Q: What surface does this minibinder cover on its target, a CheW-like domain protein from Halomonadaceae?

Target: MGSVTCVCFDACGYRWALEARHVRRIDSTLSLARHAAFETLLCDSPGQPTRWLTLVDRQGPWQLGLPSDSVLLPLPSAALHPLPPLLAARVRHPALCGIAVVAQSLTLLLNGAQLRLPTTSGSVGEP

Starting binder: QMSLKDFLKILSKKVKKSEIWAAYWFLYIIAVLELMVKDKNFEDLEELMKEILEWIKEIFKGSPDYKEIIEAIEEIEKEIDEFLAEEKR

Folding the sequences together gives this model.
Amino acid sequence: MGSVTCVCFDACGYRWALEARHVRRIDSTLSLARHAAFETLLCDSPGQPTRWLTLVDRQGPWQLGLPSDSVLLPLPSAALHPLPPLLAARVRHPALCGIAVVAQSLTLLLNGAQLRLPTTSGSVGEP
Amino acid sequence: QMSLKDFLKILSKKVKKSEIWAAYWFLYIIAVLELMVKDKNFEDLEELMKEILEWIKEIFKGSPDYKEIIEAIEEIEKEIDEFLAEEKR
Repeated sequence: MGSVTCVCFDACGYRWALEARHVRRIDSTLSLARHAAFETLLCDSPGQPTRWLTLVDRQGPWQLGLPSDSVLLPLPSAALHPLPPLLAARVRHPALCGIAVVAQSLTLLLNGAQLRLPTTSGSVGEP
Repeated sequence: QMSLKDFLKILSKKVKKSEIWAAYWFLYIIAVLELMVKDKNFEDLEELMKEILEWIKEIFKGSPDYKEIIEAIEEIEKEIDEFLAEEKR
């Protein structure tokens, strides 16, 4: 039985986890023009980022701002539970893909491949 | 037809009547539904509620509290059935 290394953090009153393989870097400073606060993207709230994760989407690298320190944790694969189909169809944010139950604690799982900056103009996918 | 507010009312009643920690998991799921779900009034809410209850059963399979969790879920299912039986008018 294996484990998945995740970047874990607190935001918006919940605990979140994101696979570490999708995170290129973790920095205390903002360095990229392409960036957004986690609270703004996921919770429709103003953010006060103190940490920055570098992720990649189709437009290239960008930084996701977290309101708290993050921790790298191995989560047991057996503790990861994907959203069932009807619930998955109803969630507002397509990156929300499941939950983890570890030590009686609930963690919301994010698919880092589904985290992306919204575009201000219509995006045309390049071949 | 059961609305999300009807379902949340049933869960809140069980949480208030129970000291089992499994009730706190329902409270977190309620909060997730309130925060994350795009549309809170939909026709398949009954199927969604049943899907979530089965999902909780699978999550806690093998837990030392499993029997208590199953009993709590069965009480919730009974409350849902009783609510639906009042569907006249």

A: A largely hydrophobic patch: strands bearing Tyr14, Ile99, Val101, Leu106 and Leu108, a helix bearing Leu86, Leu87 and Arg90, and nearby loops. The binder's second and third helices lie across it. All structures and binding changes here are computed, not measured in a laboratory.

Q: Each step edits the incumbent, the best binder so far. Binder Leu35, in the second helix, rests on target Tyr14. What would you expect from Leu35→Pro?

A: Expect stronger binding, probably. Pro35 leaves Tyr14 and makes a backbone hydrogen bond to target Arg92, while binder Met36 picks up Tyr14 and Leu108. Proline may favor a helpful backbone shape at the helix end. The edit is kept.

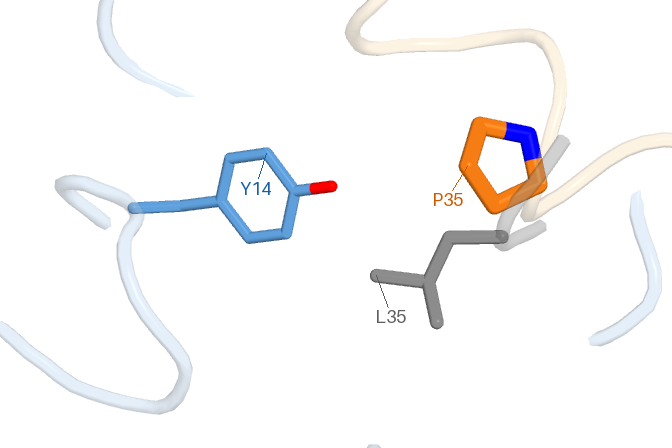
Leu35→Pro beside Tyr14, with the old side chain gray, the new one orange and target residues blue. Only one of the repeated predictions is pictured each time, with dashes for its possible hydrogen bonds; the text follows the consensus of the predictions, so the two can differ.

Q: Binder Val37, in the following loop, touches target Arg90. Is Val37→Tyr worth it?

A: Probably not; binding is predicted to fall. Tyr37 finds no lasting partner, and backbone hydrogen bonds to target Arg90 and Arg92 disappear. The bulky ring probably unsettles the loop.

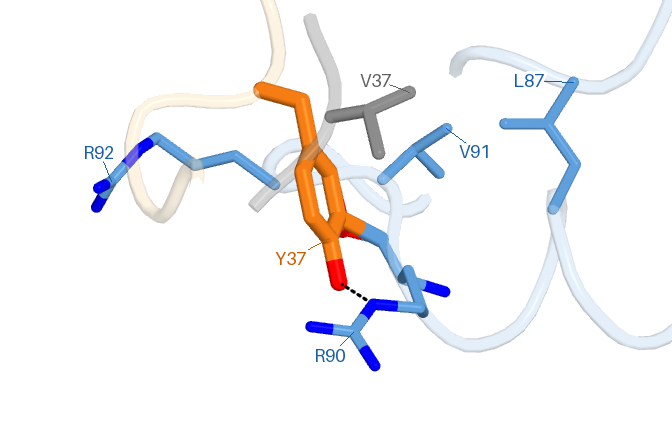
Val37→Tyr near target Leu87, Arg90, Val91 and Arg92.

Q: Binder Tyr28, in the second helix, lies against target Leu106. Does Tyr28→Trp bind more tightly or more loosely?

A: Neither; predicted binding is about the same. Trp28 touches target Ser105 as well as Leu106, but extra ring area apparently adds little. Tyrosine stays.

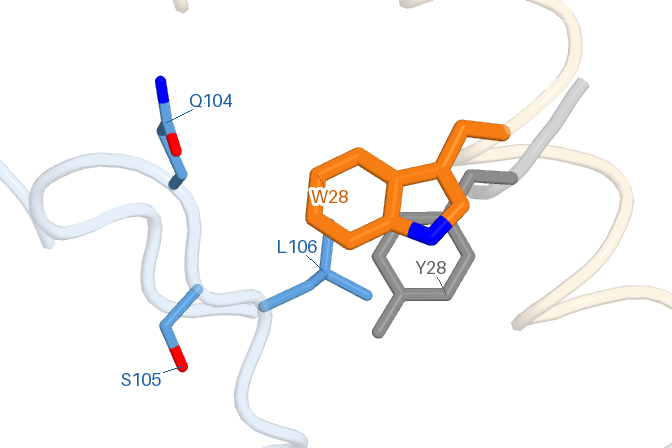
Tyr28→Trp near target Gln104, Ser105 and Leu106.

Q: Binder Glu51, in the third helix, touches target Pro84, Pro85 and Leu86 and hydrogen-bonds to the Leu86 and Leu87 backbone. Is Tyr28→Glu/Glu51→Ile a poorer binder?

A: Yes, poorer in the prediction. Glu28 only grazes Leu106, and Ile51 touches Pro84 and Leu86 without those hydrogen bonds. Glutamate 51 probably caps the start of the target helix, which isoleucine cannot do, though either edit could be responsible.

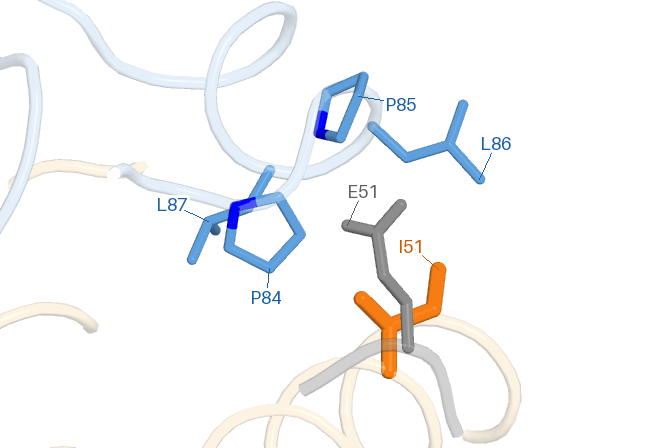
Glu51→Ile near target Pro84, Pro85, Leu86 and Leu87.

Q: Binder Pro35 bonds through its backbone to target Arg92. What would you expect from Pro35→Val?

A: Expect weaker binding, likely. Val35 meets target Tyr14 and Leu108, but the binder shifts and its Trp25 leaves Val101 and Gln104. With proline ahead of both leucine and valine, backbone shape seems to matter more here than hydrophobic contact.

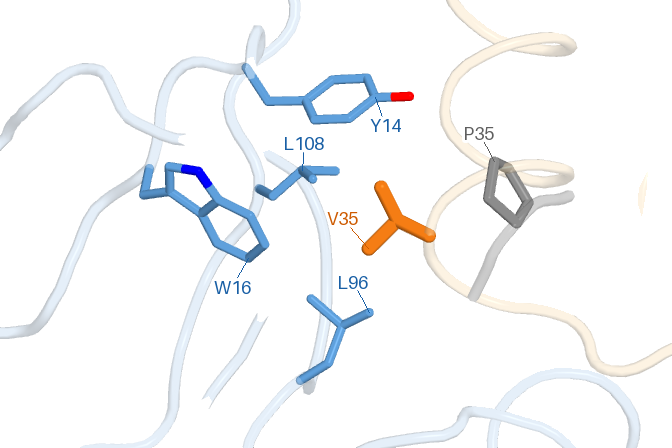
Pro35→Val near target Tyr14, Trp16, Leu96 and Leu108.

Q: Binder Met36 nestles among target Tyr14, Trp16, Leu96 and Leu108 and pairs backbones with Arg92. Binder Lys38 touches Arg92 and pairs backbones with Arg90. Is Met36→Gly/Lys38→Gly worth trying?

A: Probably not; the prediction is weaker binding. Neither glycine holds a contact, and the binder moves. Together they probably empty a hydrophobic hollow and loosen the loop.

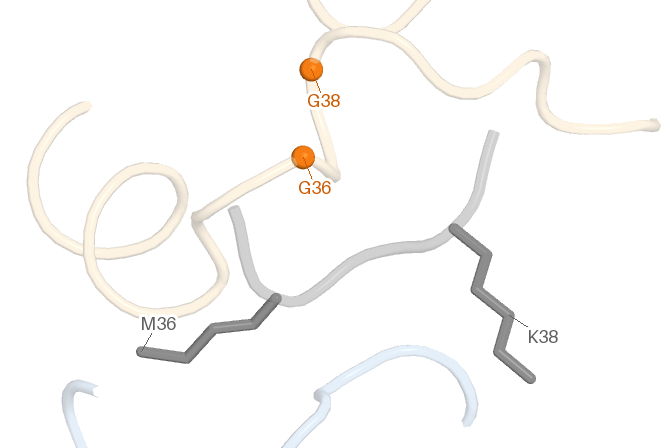
Met36→Gly/Lys38→Gly, with the old binder laid onto the new pose.

Q: Binder Leu33, in the second helix, brushes target Leu87, Leu96 and Leu108, and Glu47, in the third, touches Leu86. Is Leu33→Ala/Glu47→Arg tighter or looser?

A: Far looser, as modelled, with no reliable placement on the target. Alanine may leave a cavity, or arginine may repel target Arg90; this step cannot separate them.

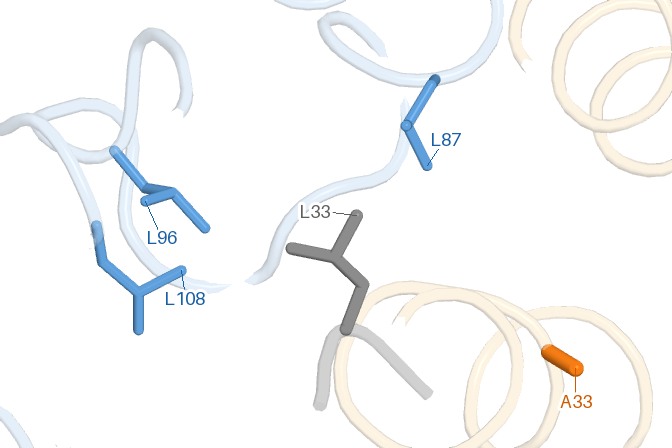
Leu33→Ala on the earlier pose, near target Leu87, Leu96 and Leu108.

Q: Binder Met36 fills its hollow, and Glu51 bonds to the target helix backbone. Is Met36→Asp/Glu51→Arg a poorer binder?

A: Yes, far poorer by prediction, and its position is uncertain. Aspartate would put charge among hydrophobic residues, while arginine cannot accept glutamate's hydrogen bonds. Either could explain it.

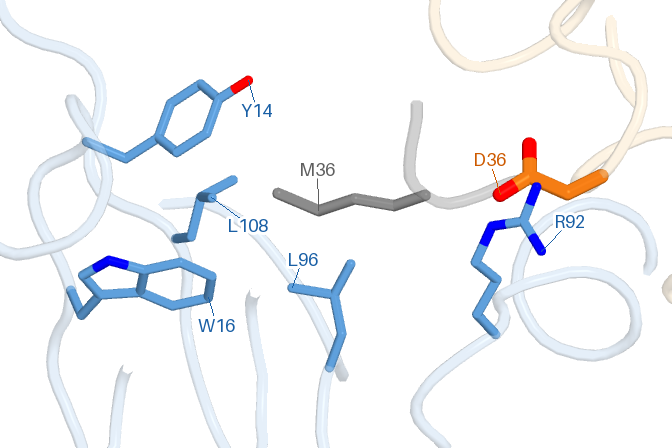
Met36→Asp on the earlier pose, near target Tyr14, Trp16, Arg92, Leu96 and Leu108.

Q: Binder Leu33 just reaches its hydrophobic neighbors, and Lys38 sits by target Arg90 and Arg92. What would you expect from Leu33→Phe/Lys38→Asp?

A: Expect a gain in binding. Phe33 settles against target Leu83, Leu87, Val91, Leu96, Ile99 and Leu108, and Asp38 retains the backbone bond to Arg90. The ring plausibly fills a pocket, and a negative charge may suit the arginines, so the credit cannot be divided. Both edits are kept.

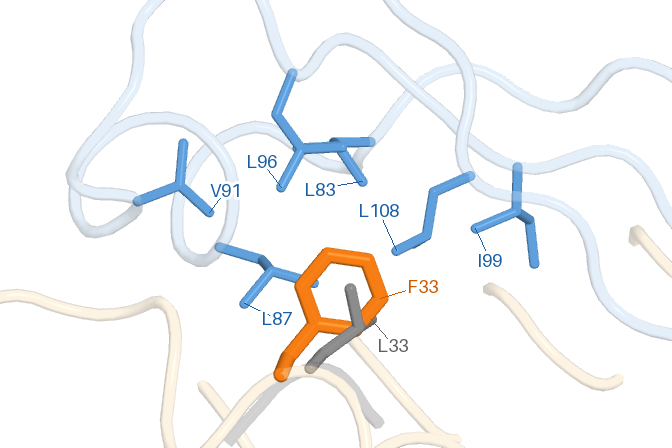
Leu33→Phe among target Leu83, Leu87, Val91, Leu96, Ile99 and Leu108.

Q: In the binder's third helix, Leu48 contacts target Leu86 and Leu87, and Ile59 contacts His81 and Val101. Is Leu48→Glu/Ile59→Leu worthwhile?

A: Probably not; predicted binding drops sharply, and no dependable arrangement emerges. Charge against two leucines is the likelier cause, though the altered shape at 59 may contribute.

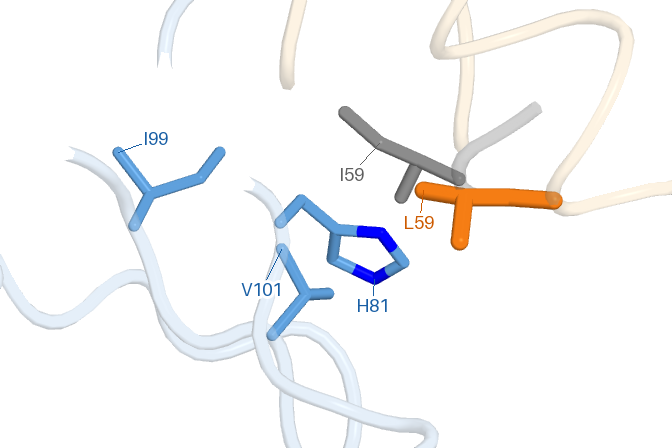
Ile59→Leu on the earlier pose, near target His81, Ile99 and Val101.

Q: Binder Ile20, in a loop, has no consistent contact with the target. Does Ile20→Ser bind more tightly or more loosely?

A: More tightly than the incumbent, by prediction. Ser20 also lacks a steady partner, so the contacts do not explain the gain. The edit is kept.

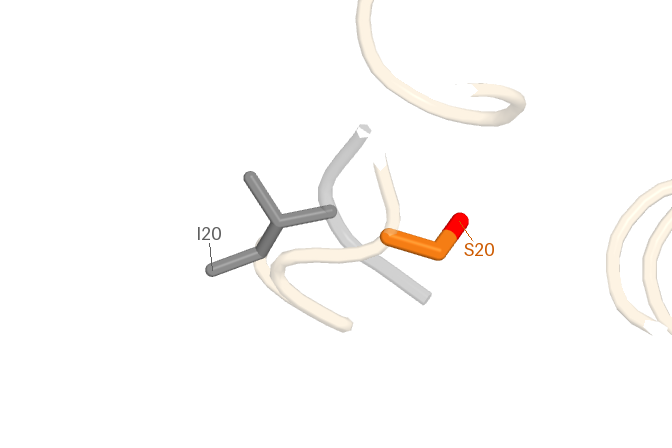
Ile20→Ser, with no target residue close enough to draw.

Q: Binder Trp25, in the second helix, spans target Val101, Gln104 and Leu106. Is Trp25→Met a poorer binder?

A: Yes, it is predicted to be. Met25 retains only Gln104, and binder Met36 loses target Trp16 and Leu96. A slim, flexible chain probably cannot replace the broad ring.

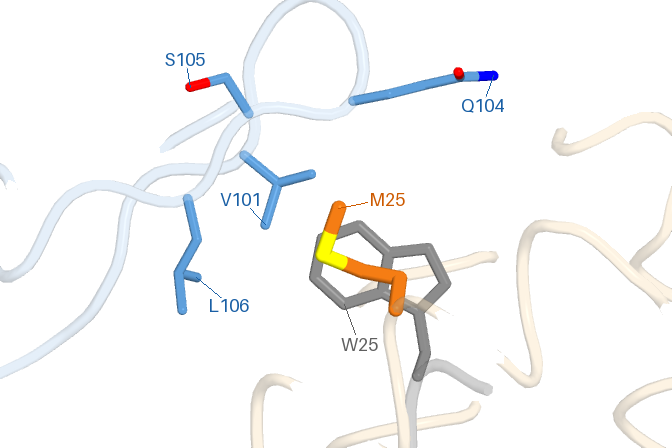
Trp25→Met near target Val101, Gln104, Ser105 and Leu106.

Q: Binder Asp44, in a loop, forms a salt bridge with target Arg90. With Trp25 still on its patch, what would you expect from Trp25→Met/Asp44→Glu?

A: Expect weaker binding. Met25 has no stable contact, and Glu44 hardly reaches Arg90. The methionine edit is unfavorable alone, so glutamate's share is unclear.

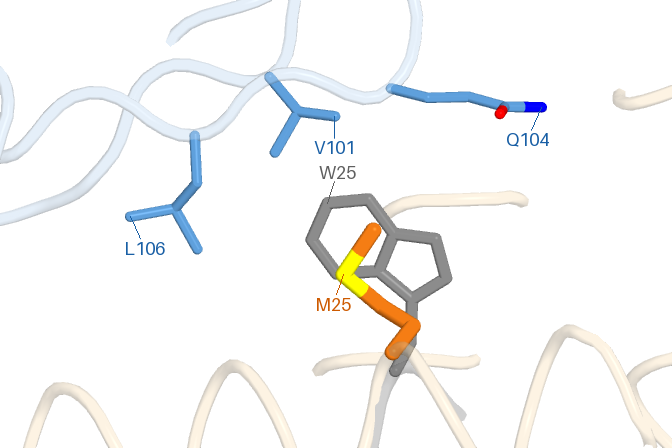
Trp25→Met, from the paired edit, near target Val101, Gln104 and Leu106.

Q: Binder Glu47 now only skims target Leu86, while Trp25 covers Val101, Gln104 and Leu106. Is Trp25→Arg/Glu47→Gln worth it?

A: Probably not; a large loss of binding is predicted. Arg25 hydrogen-bonds to Gln104 and Gln47 rests on Leu86. Those contacts apparently cannot replace the ring's hydrophobic cover, though neither edit is isolated.

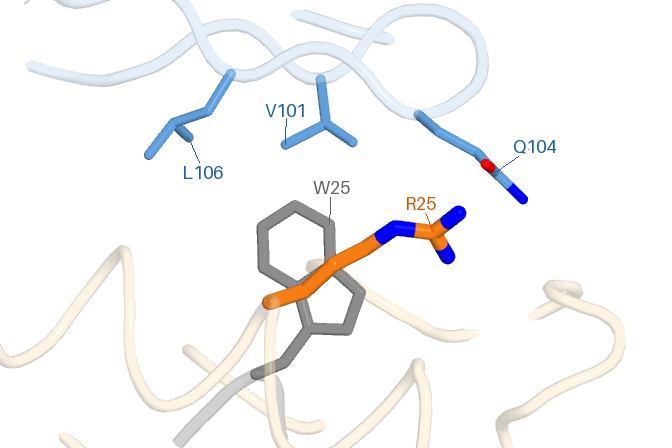
Trp25→Arg near target Val101, Gln104 and Leu106.

Q: With that same tryptophan over target Val101, Gln104 and Leu106, is Trp25→Ser alone tighter or looser?

A: Much looser, as computed. Ser25 holds no contact, and binder Lys5 comes near the like-charged target Arg92. Serine fares worse than methionine, suggesting this site needs hydrophobic bulk.

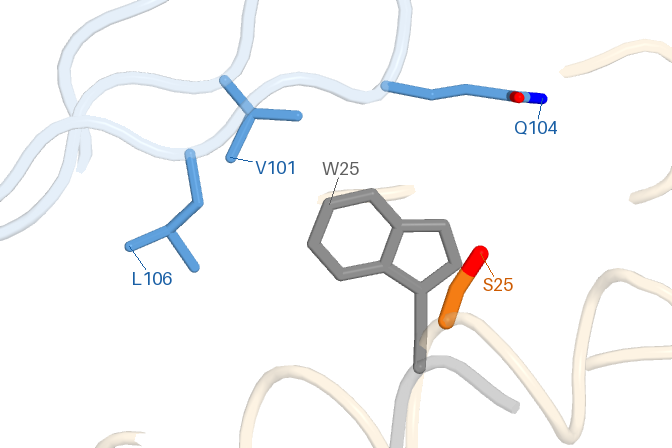
Trp25→Ser near target Val101, Gln104 and Leu106.

Q: Binder Phe33 fills the pocket around target Leu87, Leu96 and Ile99, while the loop residue Phe42 grazes Arg90. Is Phe33→Ile/Phe42→His a poorer binder?

A: Yes, according to the prediction. Ile33 reaches only Leu87, and His42 still just brushes Arg90. An underfilled pocket is the likely reason, although histidine may play a part.

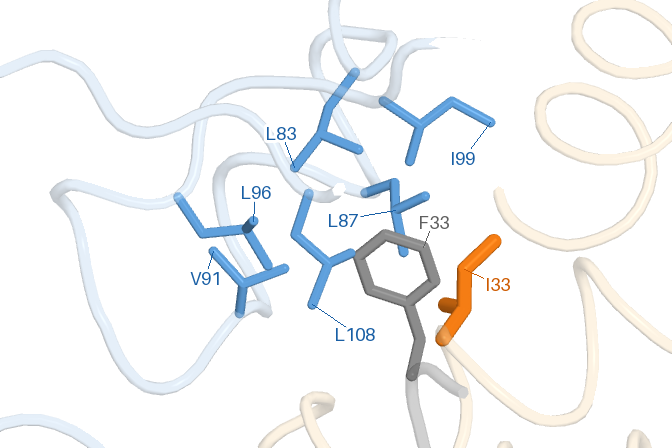
Phe33→Ile among target Leu83, Leu87, Val91, Leu96, Ile99 and Leu108.

Q: Binder Tyr28 still rests on target Leu106. What would you expect from Tyr28→Lys?

A: Expect roughly unchanged binding. Lys28 also touches Leu106, presumably through its hydrocarbon stem, so a ring seems optional. The incumbent stands.

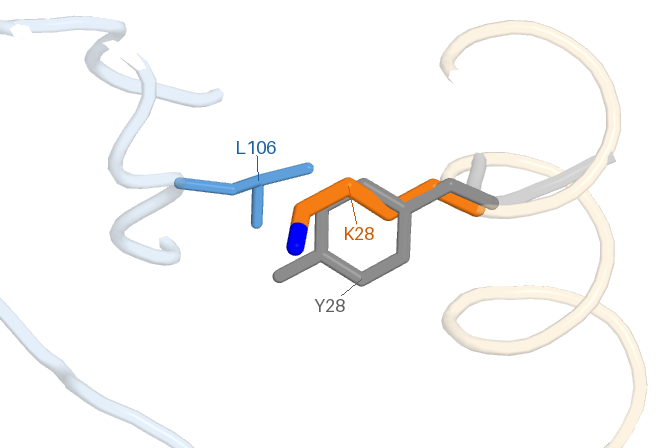
Tyr28→Lys beside target Leu106.

Q: Binder Glu43, in a loop, has no regular target partner, and Ile59 meets His81 and Val101. Is Glu43→Tyr/Ile59→His worth trying?

A: Probably not; predicted binding falls steeply. Tyr43 finds no partner, and His59 keeps only Val101. Binder Trp55 loses target Leu83 and its hydrogen bond to the Pro82 backbone. The polar histidine may dislodge this neighbor, but tyrosine's role cannot be excluded.

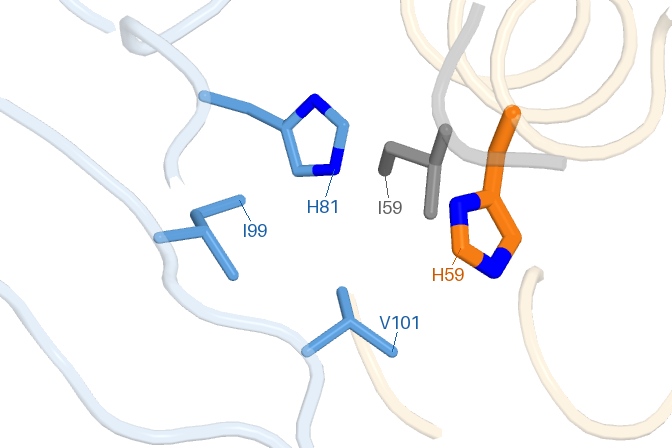
Ile59→His near target His81, Ile99 and Val101.

Q: Which design comes out best?

A: The one carrying Ile20→Ser/Leu33→Phe/Leu35→Pro/Lys38→Asp. It is predicted to bind far better than the start, with a confidently modelled interface.

Final binder: QMSLKDFLKILSKKVKKSESWAAYWFLYIIAVFEPMVDDKNFEDLEELMKEILEWIKEIFKGSPDYKEIIEAIEEIEKEIDEFLAEEKR

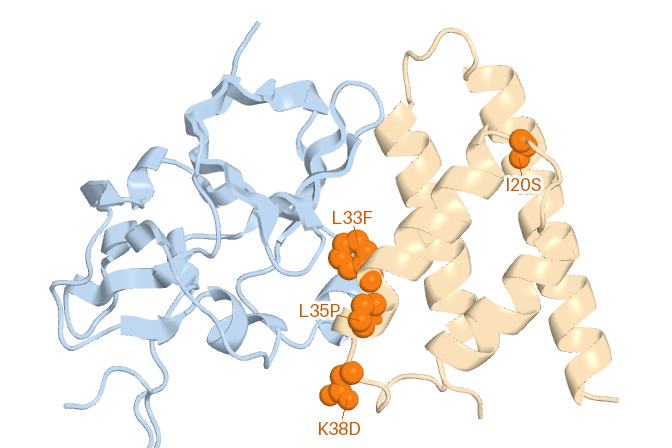
The final complex, with the target pale blue, the binder pale orange and the changed side chains as orange spheres.

Q: What does this target want from a binder?

A: The predictions favor large hydrophobic side chains: Trp25 over target Val101 and Leu106, Phe33 in the pocket by Leu87 and Ile99, and Met36 against Tyr14 and Trp16. Binder Leu48, Trp55 and Ile59 extend that cover. Only position 25 among these is edited alone, and Trp55 is never varied.

They also favor Pro35 and a compact Val37, supporting backbone bonds to target Arg90 and Arg92, with acidic Asp38 and Asp44 near those arginines and Glu51 capping the target helix. Serine is preferred to isoleucine at 20 for unclear reasons, and 28 accepts tyrosine, tryptophan or lysine. They argue against shrinking the hydrophobic anchors, putting charged or polar groups in their place, and crowding or loosening the loop.